The target is cold shock-like protein CspE from Portunus trituberculatus.

Target sequence: MSSPTHHTGLVKWYNIKAGYGFIHDQQTGDDVFVHAAGLTRSLKENPPREGEELLLNIRESNKGPEARNVARTLEPSLPPQRAPPKTYEGRCRMMTKITLTA

Starting binder sequence: SSSYWTRREFERMLRRLLREVRKNGGDVDSLIDYIVMAENSYEARLLALYLHETFKSQGKDEVTAAELEAVARRFYRERQRERRRQ

Predicted starting complex, target first:
Amino acid sequence: MSSPTHHTGLVKWYNIKAGYGFIHDQQTGDDVFVHAAGLTRSLKENPPREGEELLLNIRESNKGPEARNVARTLEPSLPPQRAPPKTYEGRCRMMTKITLTA
Amino acid sequence: SSSYWTRREFERMLRRLLREVRKNGGDVDSLIDYIVMAENSYEARLLALYLHETFKSQGKDEVTAAELEAVARRFYRERQRERRRQ
């Protein structure tokens, strides 16, 4: 199961509307930028939550390290039984945007 | 290359941030989004993270221009200290 090409990371925060965030890389101890383009489709459809553990690769660039191929470990995401995981996402500005436009 | 802002680059970013506070208010999440979108660089990403960590620890959702400037300048000083340690 373990692959030398992937790290594990804990989501620090992810801004759903703006499509970016930061993941704490458990192998390096660095906080790594992630853009929506670096997420697998399941994570684009059900965005990362603060504190969630994910798999990722590190791509080095002139803008610093960036997380790529970011994925959940085993299961496709399912909404929690609780109605609003959105409290978590509201801190990521999705709640604020809905309030402003509604 | 430089992974660190020069003083000129930092002052330019700071002036833009202060202008944003004047125009649109000091909503922390909006300012962080502005930083990342307006300057897609490593230093901008680190400043965004620094602002998020700093203001969340204080429970602040909005900041004044003075508060923003003080924290941004502290970030810059700390980054310059890190540069010298390397």
């Amino acid at each position: 199961m373990s692959s030398p090409t992937h790290h594990t990371g804990l989501v620090k925060w992810y801004n759903i509307k703006a499509g970016y965030g930061f993941i704490h890389d458990q192998q390096t101890g660095d906080d790594v930028f992630v853009h929506a383009a670096g997420l697998t489709r399941s994570l684009k459809e059900n965005p990362p939550r603060e504190g969630e553990e994910l798999l990722l690769n590190i791509r080095e660039s002139n803008k610093g390290p960036e997380a790529r191929n970011v994925a959940r470990t085993l299961e496709p995401s399912l909404p929690p039984q609780r109605a609003p995981p959105k409290t978590y996402e509201g801190r990521c500005r999705m709640m604020t945007k809905i309030t402003l436009t509604a | 290359s430089s992974s660190y802002w020069t003083r000129r680059e930092f002052e330019r970013m700071l002036r833009r941030l202060l202008r944003e506070v004047r125009k649109n208010g000091g909503d922390v999440d909006s300012l962080i989004d502005y930083i990342v979108m307006a300057e897609n660089s490593y230093e901008a990403r680190l400043l965004a993270l620094y602002l998020h960590e700093t203001f969340k620890s204080q429970g602040k959702d909005e900041v004044t221009a003075a508060e923003l400037e003080a924290v941004a300048r502290r970030f810059y000083r700390e980054r310059q200290r890190e540069r010298r340690r390397q």

All structures and binding outcomes described here are computed predictions, not measurements.

Trial 1 makes the substitution Asn40→Tyr in the binder, and the predicted affinity shows no real departure from that of the starting design. Residue 40 sits in the loop between binder helices 2 and 3, where tyrosine rests against target Lys63 as asparagine does. The binder shifts, gaining backbone hydrogen bonds with target Tyr20 and Lys63, while its Arg45 draws away from Lys63. These rearrangements appear to bring no net benefit, and Asn40 stays.

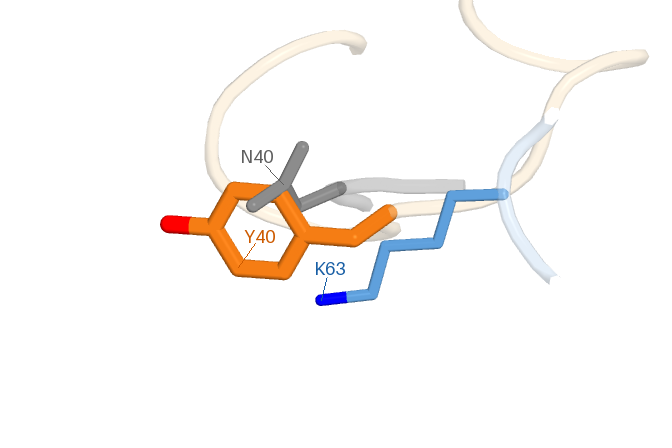
Asn40→Tyr beside target Lys63, with the old side chain in gray, the new one in orange and target residues in blue. Each close-up shows one of several predicted models, with close polar atoms joined by dashes; the discussion ignores those that don't recur across predictions.

In trial 2, predicted affinity following Leu49→Asn turns out far higher. The leucine, on binder helix 3, lies against target Phe22 and Asp31, offering the aspartate no polar partner. Asparagine keeps the Phe22 contact and hydrogen-bonds to target Trp13 and Asp31, while binder Glu53 gains packing against target Lys12. A small amide probably suits this spot because it satisfies polar groups lying among the aromatic rings. The variant becomes the best design so far.

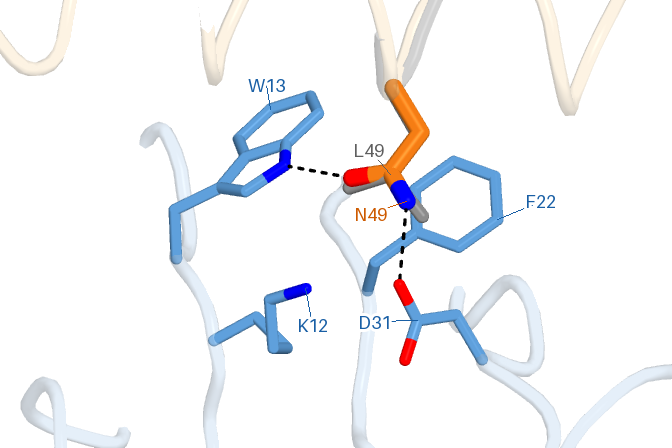
Leu49→Asn with target Lys12, Trp13, Phe22 and Asp31, the old binder superposed on the new pose.

Trial 3 introduces Ser41→Glu, which is expected to weaken the complex greatly. The serine, in the binder loop, only grazes target Lys63. Although a glutamate near a lysine might seem favorable, the variant cannot be placed reliably on the target, so there are no new contacts to explain the loss. Ser41 is retained.

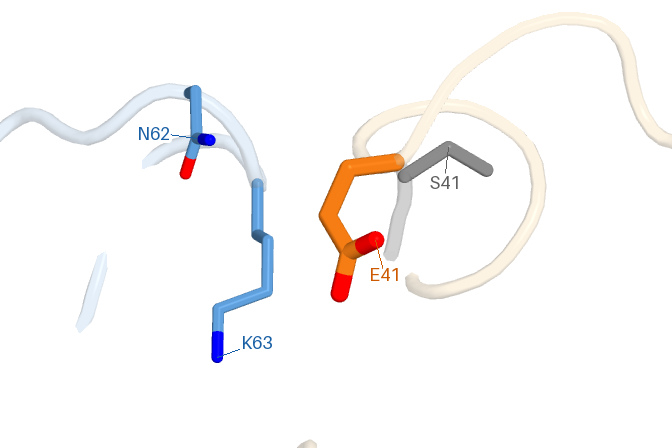
Ser41→Glu near target Asn62 and Lys63, the variant superposed on the earlier design's pose.

Trial 4 combines His52→Thr/Ser57→Leu, and the modelled affinity declines sharply from the best design so far. Both positions are on binder helix 3. Threonine still touches target Trp13, as histidine does, and Leu57 reaches target Arg93 and Met94, where serine has no stable partner. The binder also moves, bringing its Glu53 close to the similarly charged target Asp31. That repulsion and the loss of the histidine ring may both contribute, but the effects of the substitutions cannot be separated. Neither is kept.

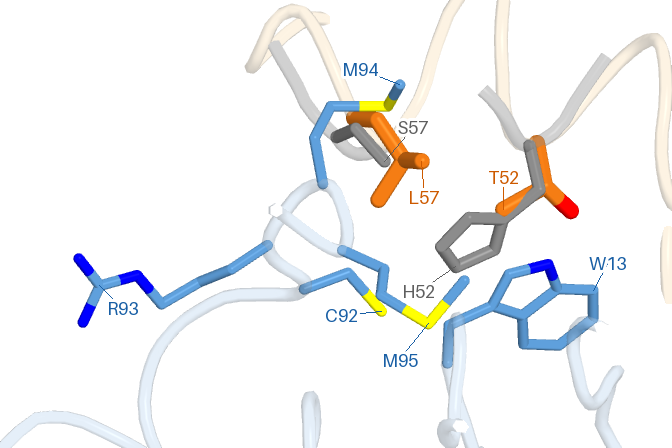
His52→Thr/Ser57→Leu with target Trp13, Cys92, Arg93, Met94 and Met95.

In trial 5, computed affinity following Val36→Glu/Tyr42→Asn turns out far lower. In the best design so far, Val36 on binder helix 2 packs against target Tyr20, and Tyr42 on helix 3 lies along the target's Lys63, Gly64 and Pro65. The variant has no dependable docked structure. Placing a charge against an aromatic ring and removing a broad packing surface are both plausible causes, and the pair is discarded without either being singled out.

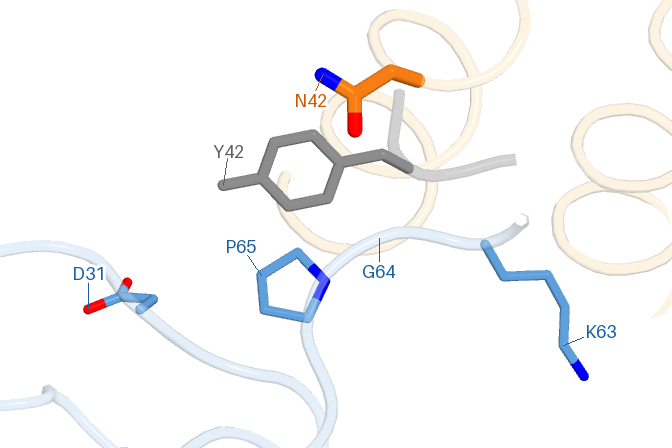
Tyr42→Asn near target Asp31, Lys63, Gly64 and Pro65, the variant superposed on the earlier design's pose.

Trial 6 makes His52→Ile, which is expected to leave the complex much weaker. The binder's histidine packs against target Trp13, whereas the isoleucine variant finds no convincing placement. Together with the threonine variant, this suggests that a branched side chain is a poor substitute for a flat, polar ring beside the tryptophan. His52 stays.

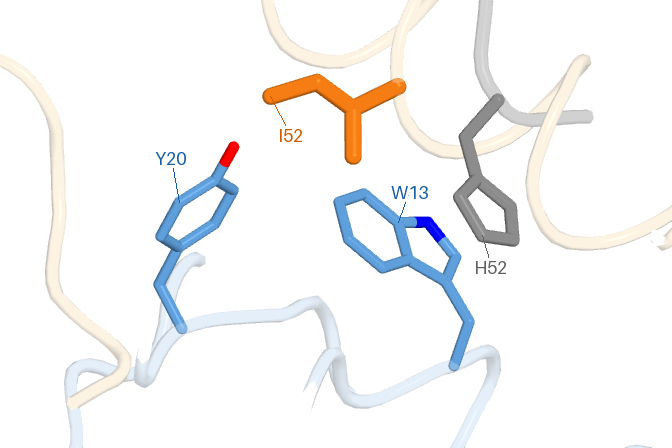
His52→Ile near target Trp13 and Tyr20, the variant superposed on the earlier design's pose.

For Arg45→Glu in trial 7, the prediction is a steep decline in affinity. The arginine, on binder helix 3, packs against target Phe33 and Lys63 and forms a salt bridge with target Glu66, although it sits near the positive charge of Lys63. Of these contacts, glutamate keeps only Phe33, and the binder shifts so that its Asp33 gains a backbone hydrogen bond with target Tyr20. The lost salt bridge and packing seem to outweigh any relief from repulsion, and Arg45 is retained.

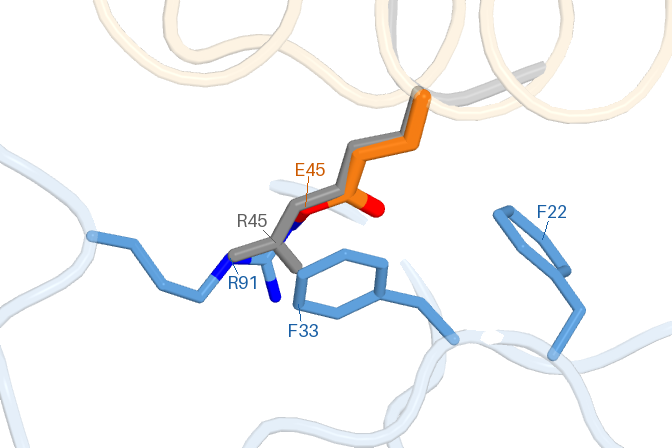
Arg45→Glu with target Phe22, Phe33 and Arg91, the old binder superposed on the new pose.

In trial 8, predicted affinity following Arg45→Trp/Ser57→His turns out lower. Tryptophan spreads across target Phe22, Phe33, Lys63 and Glu66 but cannot form a salt bridge, and binder residue 57 has no lasting target contact before or after. The pose changes, adding backbone hydrogen bonds with target Tyr20 and Lys63 and removing the packing of binder Glu53 on target Lys12. Broader packing may be insufficient to replace the charge pair, though a contribution from His57 cannot be excluded. Both substitutions are dropped.

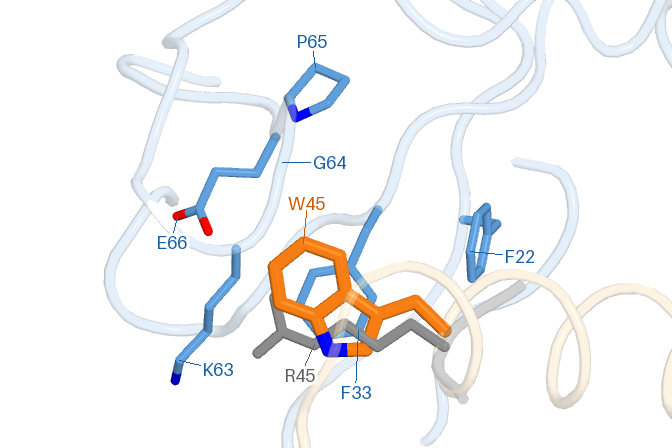
Arg45→Trp with target Phe22, Phe33 and Lys63 through Glu66, the old binder superposed on the new pose.

Trial 9 introduces Asp33→Val on binder helix 2, which is expected to leave the complex about as stable as before. Aspartate hydrogen-bonds to target Tyr20, while valine instead packs against target Ala18. As the binder resettles, its Ile32 gains a backbone hydrogen bond with Tyr20, which may offset the one lost. Asp33 remains in the design.

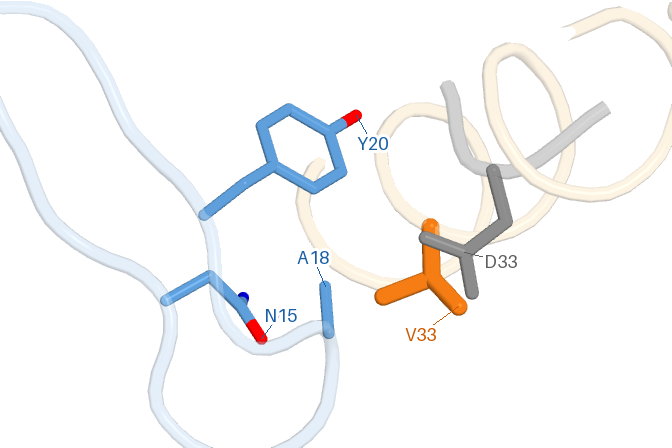
Asp33→Val with target Asn15, Ala18 and Tyr20.

For Asn40→Glu in trial 10, the modelled affinity improves on the best design so far. Where asparagine simply rests against target Lys63, glutamate forms a salt bridge with it. Since tyrosine at this loop position also only packs and makes little difference, the gain probably comes from complementary charge. Glu40 is carried forward alongside Asn49.

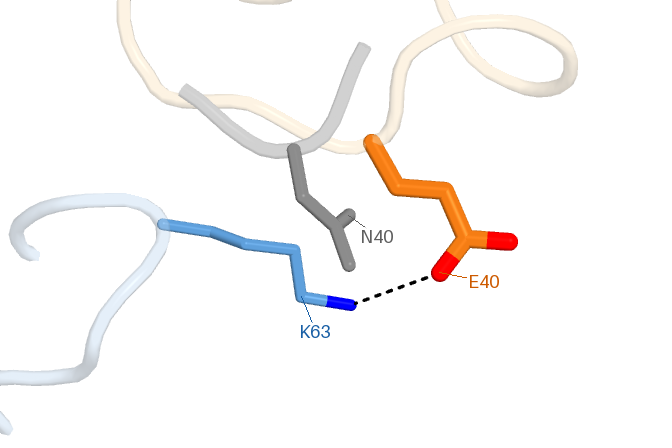
Asn40→Glu beside target Lys63.

In trial 11, computed affinity following Arg45→Gln turns out lower. Glutamine keeps the contact with target Phe33 but loses both the packing on target Lys63 and the salt bridge with target Glu66. A new backbone hydrogen bond between binder Tyr42 and Lys63 does not appear to compensate. Every replacement tried here forfeits the salt bridge, and the acidic one fares worst, consistent with a preference for positive charge. Arg45 stays.

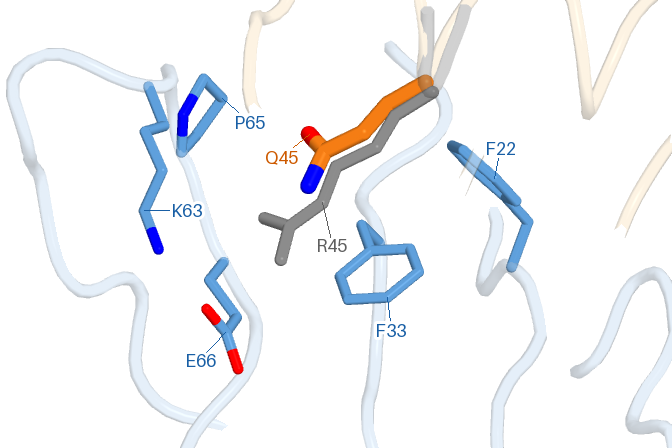
Arg45→Gln with target Phe22, Phe33, Lys63, Pro65 and Glu66.

Trial 12 combines Ile32→Leu/Met37→Tyr on binder helix 2, and the pair is expected to strengthen the complex. Both original residues pack against target Tyr20. Leu32 only brushes that ring, whereas Tyr37 packs on target Tyr20 and His35 and hydrogen-bonds to His35 and to the backbone of target Ala18. An aromatic ring tipped with a hydroxyl suits such a partly polar surface, but neither substitution is tested alone, so the gain belongs to the pair. Both enter the best design so far.

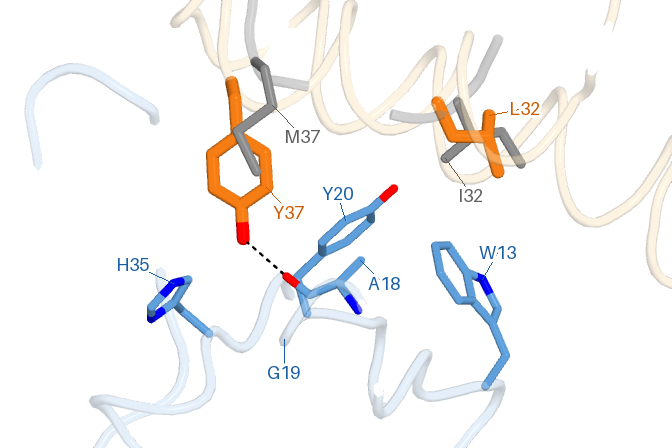
Ile32→Leu/Met37→Tyr with target Trp13, Ala18, Gly19, Tyr20 and His35.

For Leu32→Trp in trial 13, the prediction is a large decline in affinity. Unlike the lightly touching leucine, tryptophan reaches target Trp13, and the residue gains a backbone hydrogen bond with target Tyr20. However, the binder is displaced and its Asp33 loses a hydrogen bond to Tyr20. Losing that bond is tolerated in trial 9, so the likelier cause is a bulky ring disturbing the overall fit. Leu32 is kept.

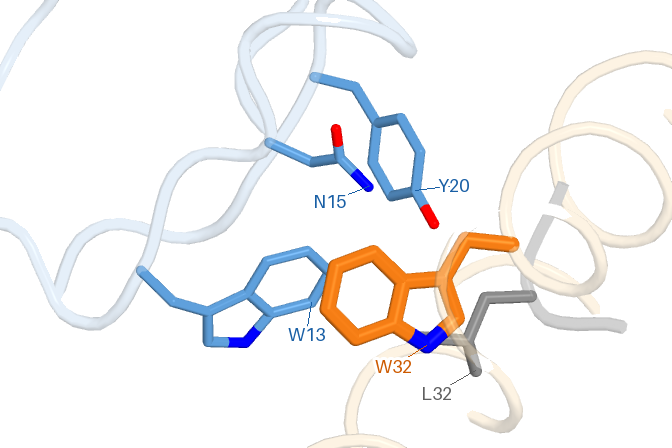
Leu32→Trp with target Trp13, Asn15 and Tyr20.

In trial 14, predicted affinity following Ser41→Thr turns out essentially unchanged. The pose moves, but threonine, like serine, makes only marginal contact with target Lys63. Considered with the glutamate variant, this suggests that the binder loop accepts a small hydroxyl-bearing residue here more readily than a longer, charged one. Ser41 stays.

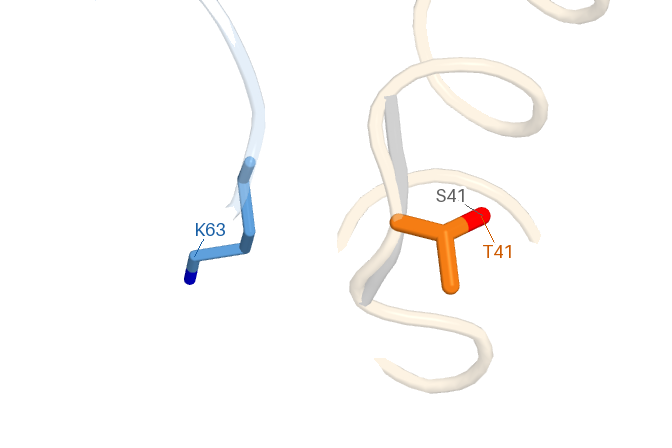
Ser41→Thr beside target Lys63, the old binder superposed on the new pose.

Trial 15 makes His52→Lys, which is expected to weaken the complex severely. Lysine can in principle interact with an aromatic face such as that of target Trp13, but no reliable complex emerges. Polar, hydrophobic and charged replacements have all fared poorly at this binder position, the threonine as part of a pair. All lack a ring, which supports the inference that the histidine's shape matters. His52 is retained.

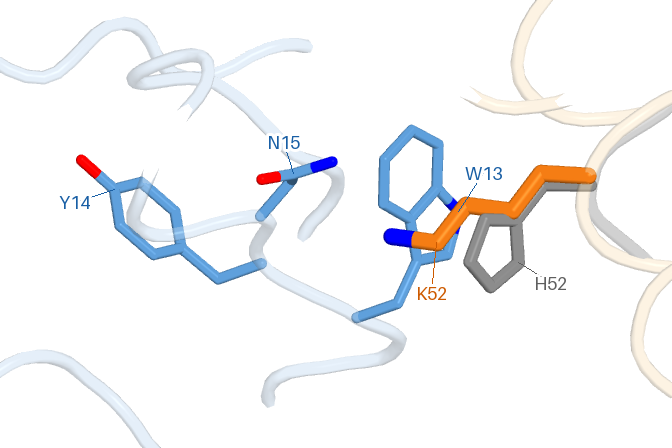
His52→Lys near target Trp13, Tyr14 and Asn15, the variant superposed on the earlier design's pose.

For Leu46→Phe in trial 16, the modelled affinity falls far below that of the best design so far. The leucine, on binder helix 3, is only just in contact with target Phe22, and phenylalanine similarly skims target Phe22 and Asp31. These slight contacts do not explain so large a loss. Leu46 is kept.

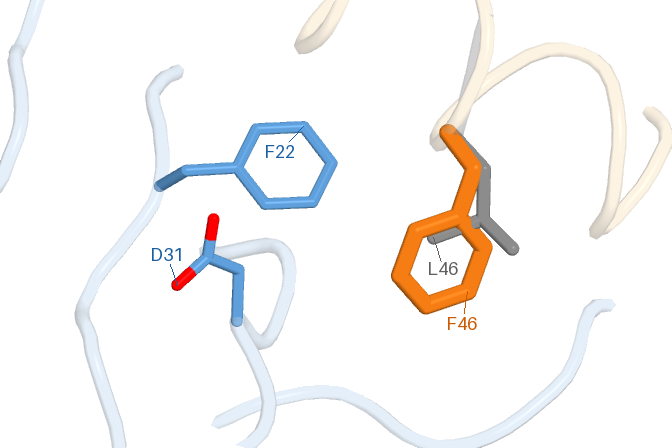
Leu46→Phe with target Phe22 and Asp31.

The best design overall is that of trial 12, which carries Ile32→Leu/Met37→Tyr/Asn40→Glu/Leu49→Asn. Its interface is modelled with confidence, and it is predicted to bind far more strongly than the starting design.

Final binder sequence: SSSYWTRREFERMLRRLLREVRKNGGDVDSLLDYIVYAEESYEARLLANYLHETFKSQGKDEVTAAELEAVARRFYRERQRERRRQ

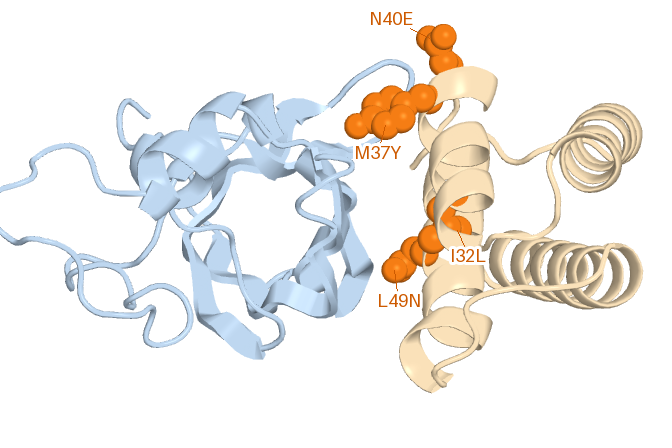
The final complex, with the target in pale blue, the binder in pale orange and side chains that differ from the start as orange spheres.

The predictions favor a binder that covers the target's exposed aromatic residues while pairing with the polar groups around them. On binder helix 3, the largest predicted gain comes from a small amide at position 49, which packs on target Phe22 and hydrogen-bonds to target Trp13 and Asp31. Histidine is preferred at binder position 52, against Trp13, and arginine at 45, against target Phe33 and Glu66. Acidic residues at binder positions 40 and 53 pair with target Lys63 and Lys12, respectively, though only the former is tested. On helix 2, Tyr37, introduced together with Leu32, meets target Ala18, Tyr20 and His35, while binder position 33 accepts aspartate or valine. Binder Val36, against target Tyr20 and Phe33, and binder Tyr42, against target Lys63 through Pro65, supply packing that seems worth preserving, although they are only replaced together.

The predictions disfavor removing the binder's positive charge at position 45 or its ring at 52, placing glutamate at 41, and introducing tryptophan at 32 or phenylalanine at 46. Added bulk alone is not rewarded in these models, which respond best to a charge or hydrogen-bonding group matched to a specific partner on the target.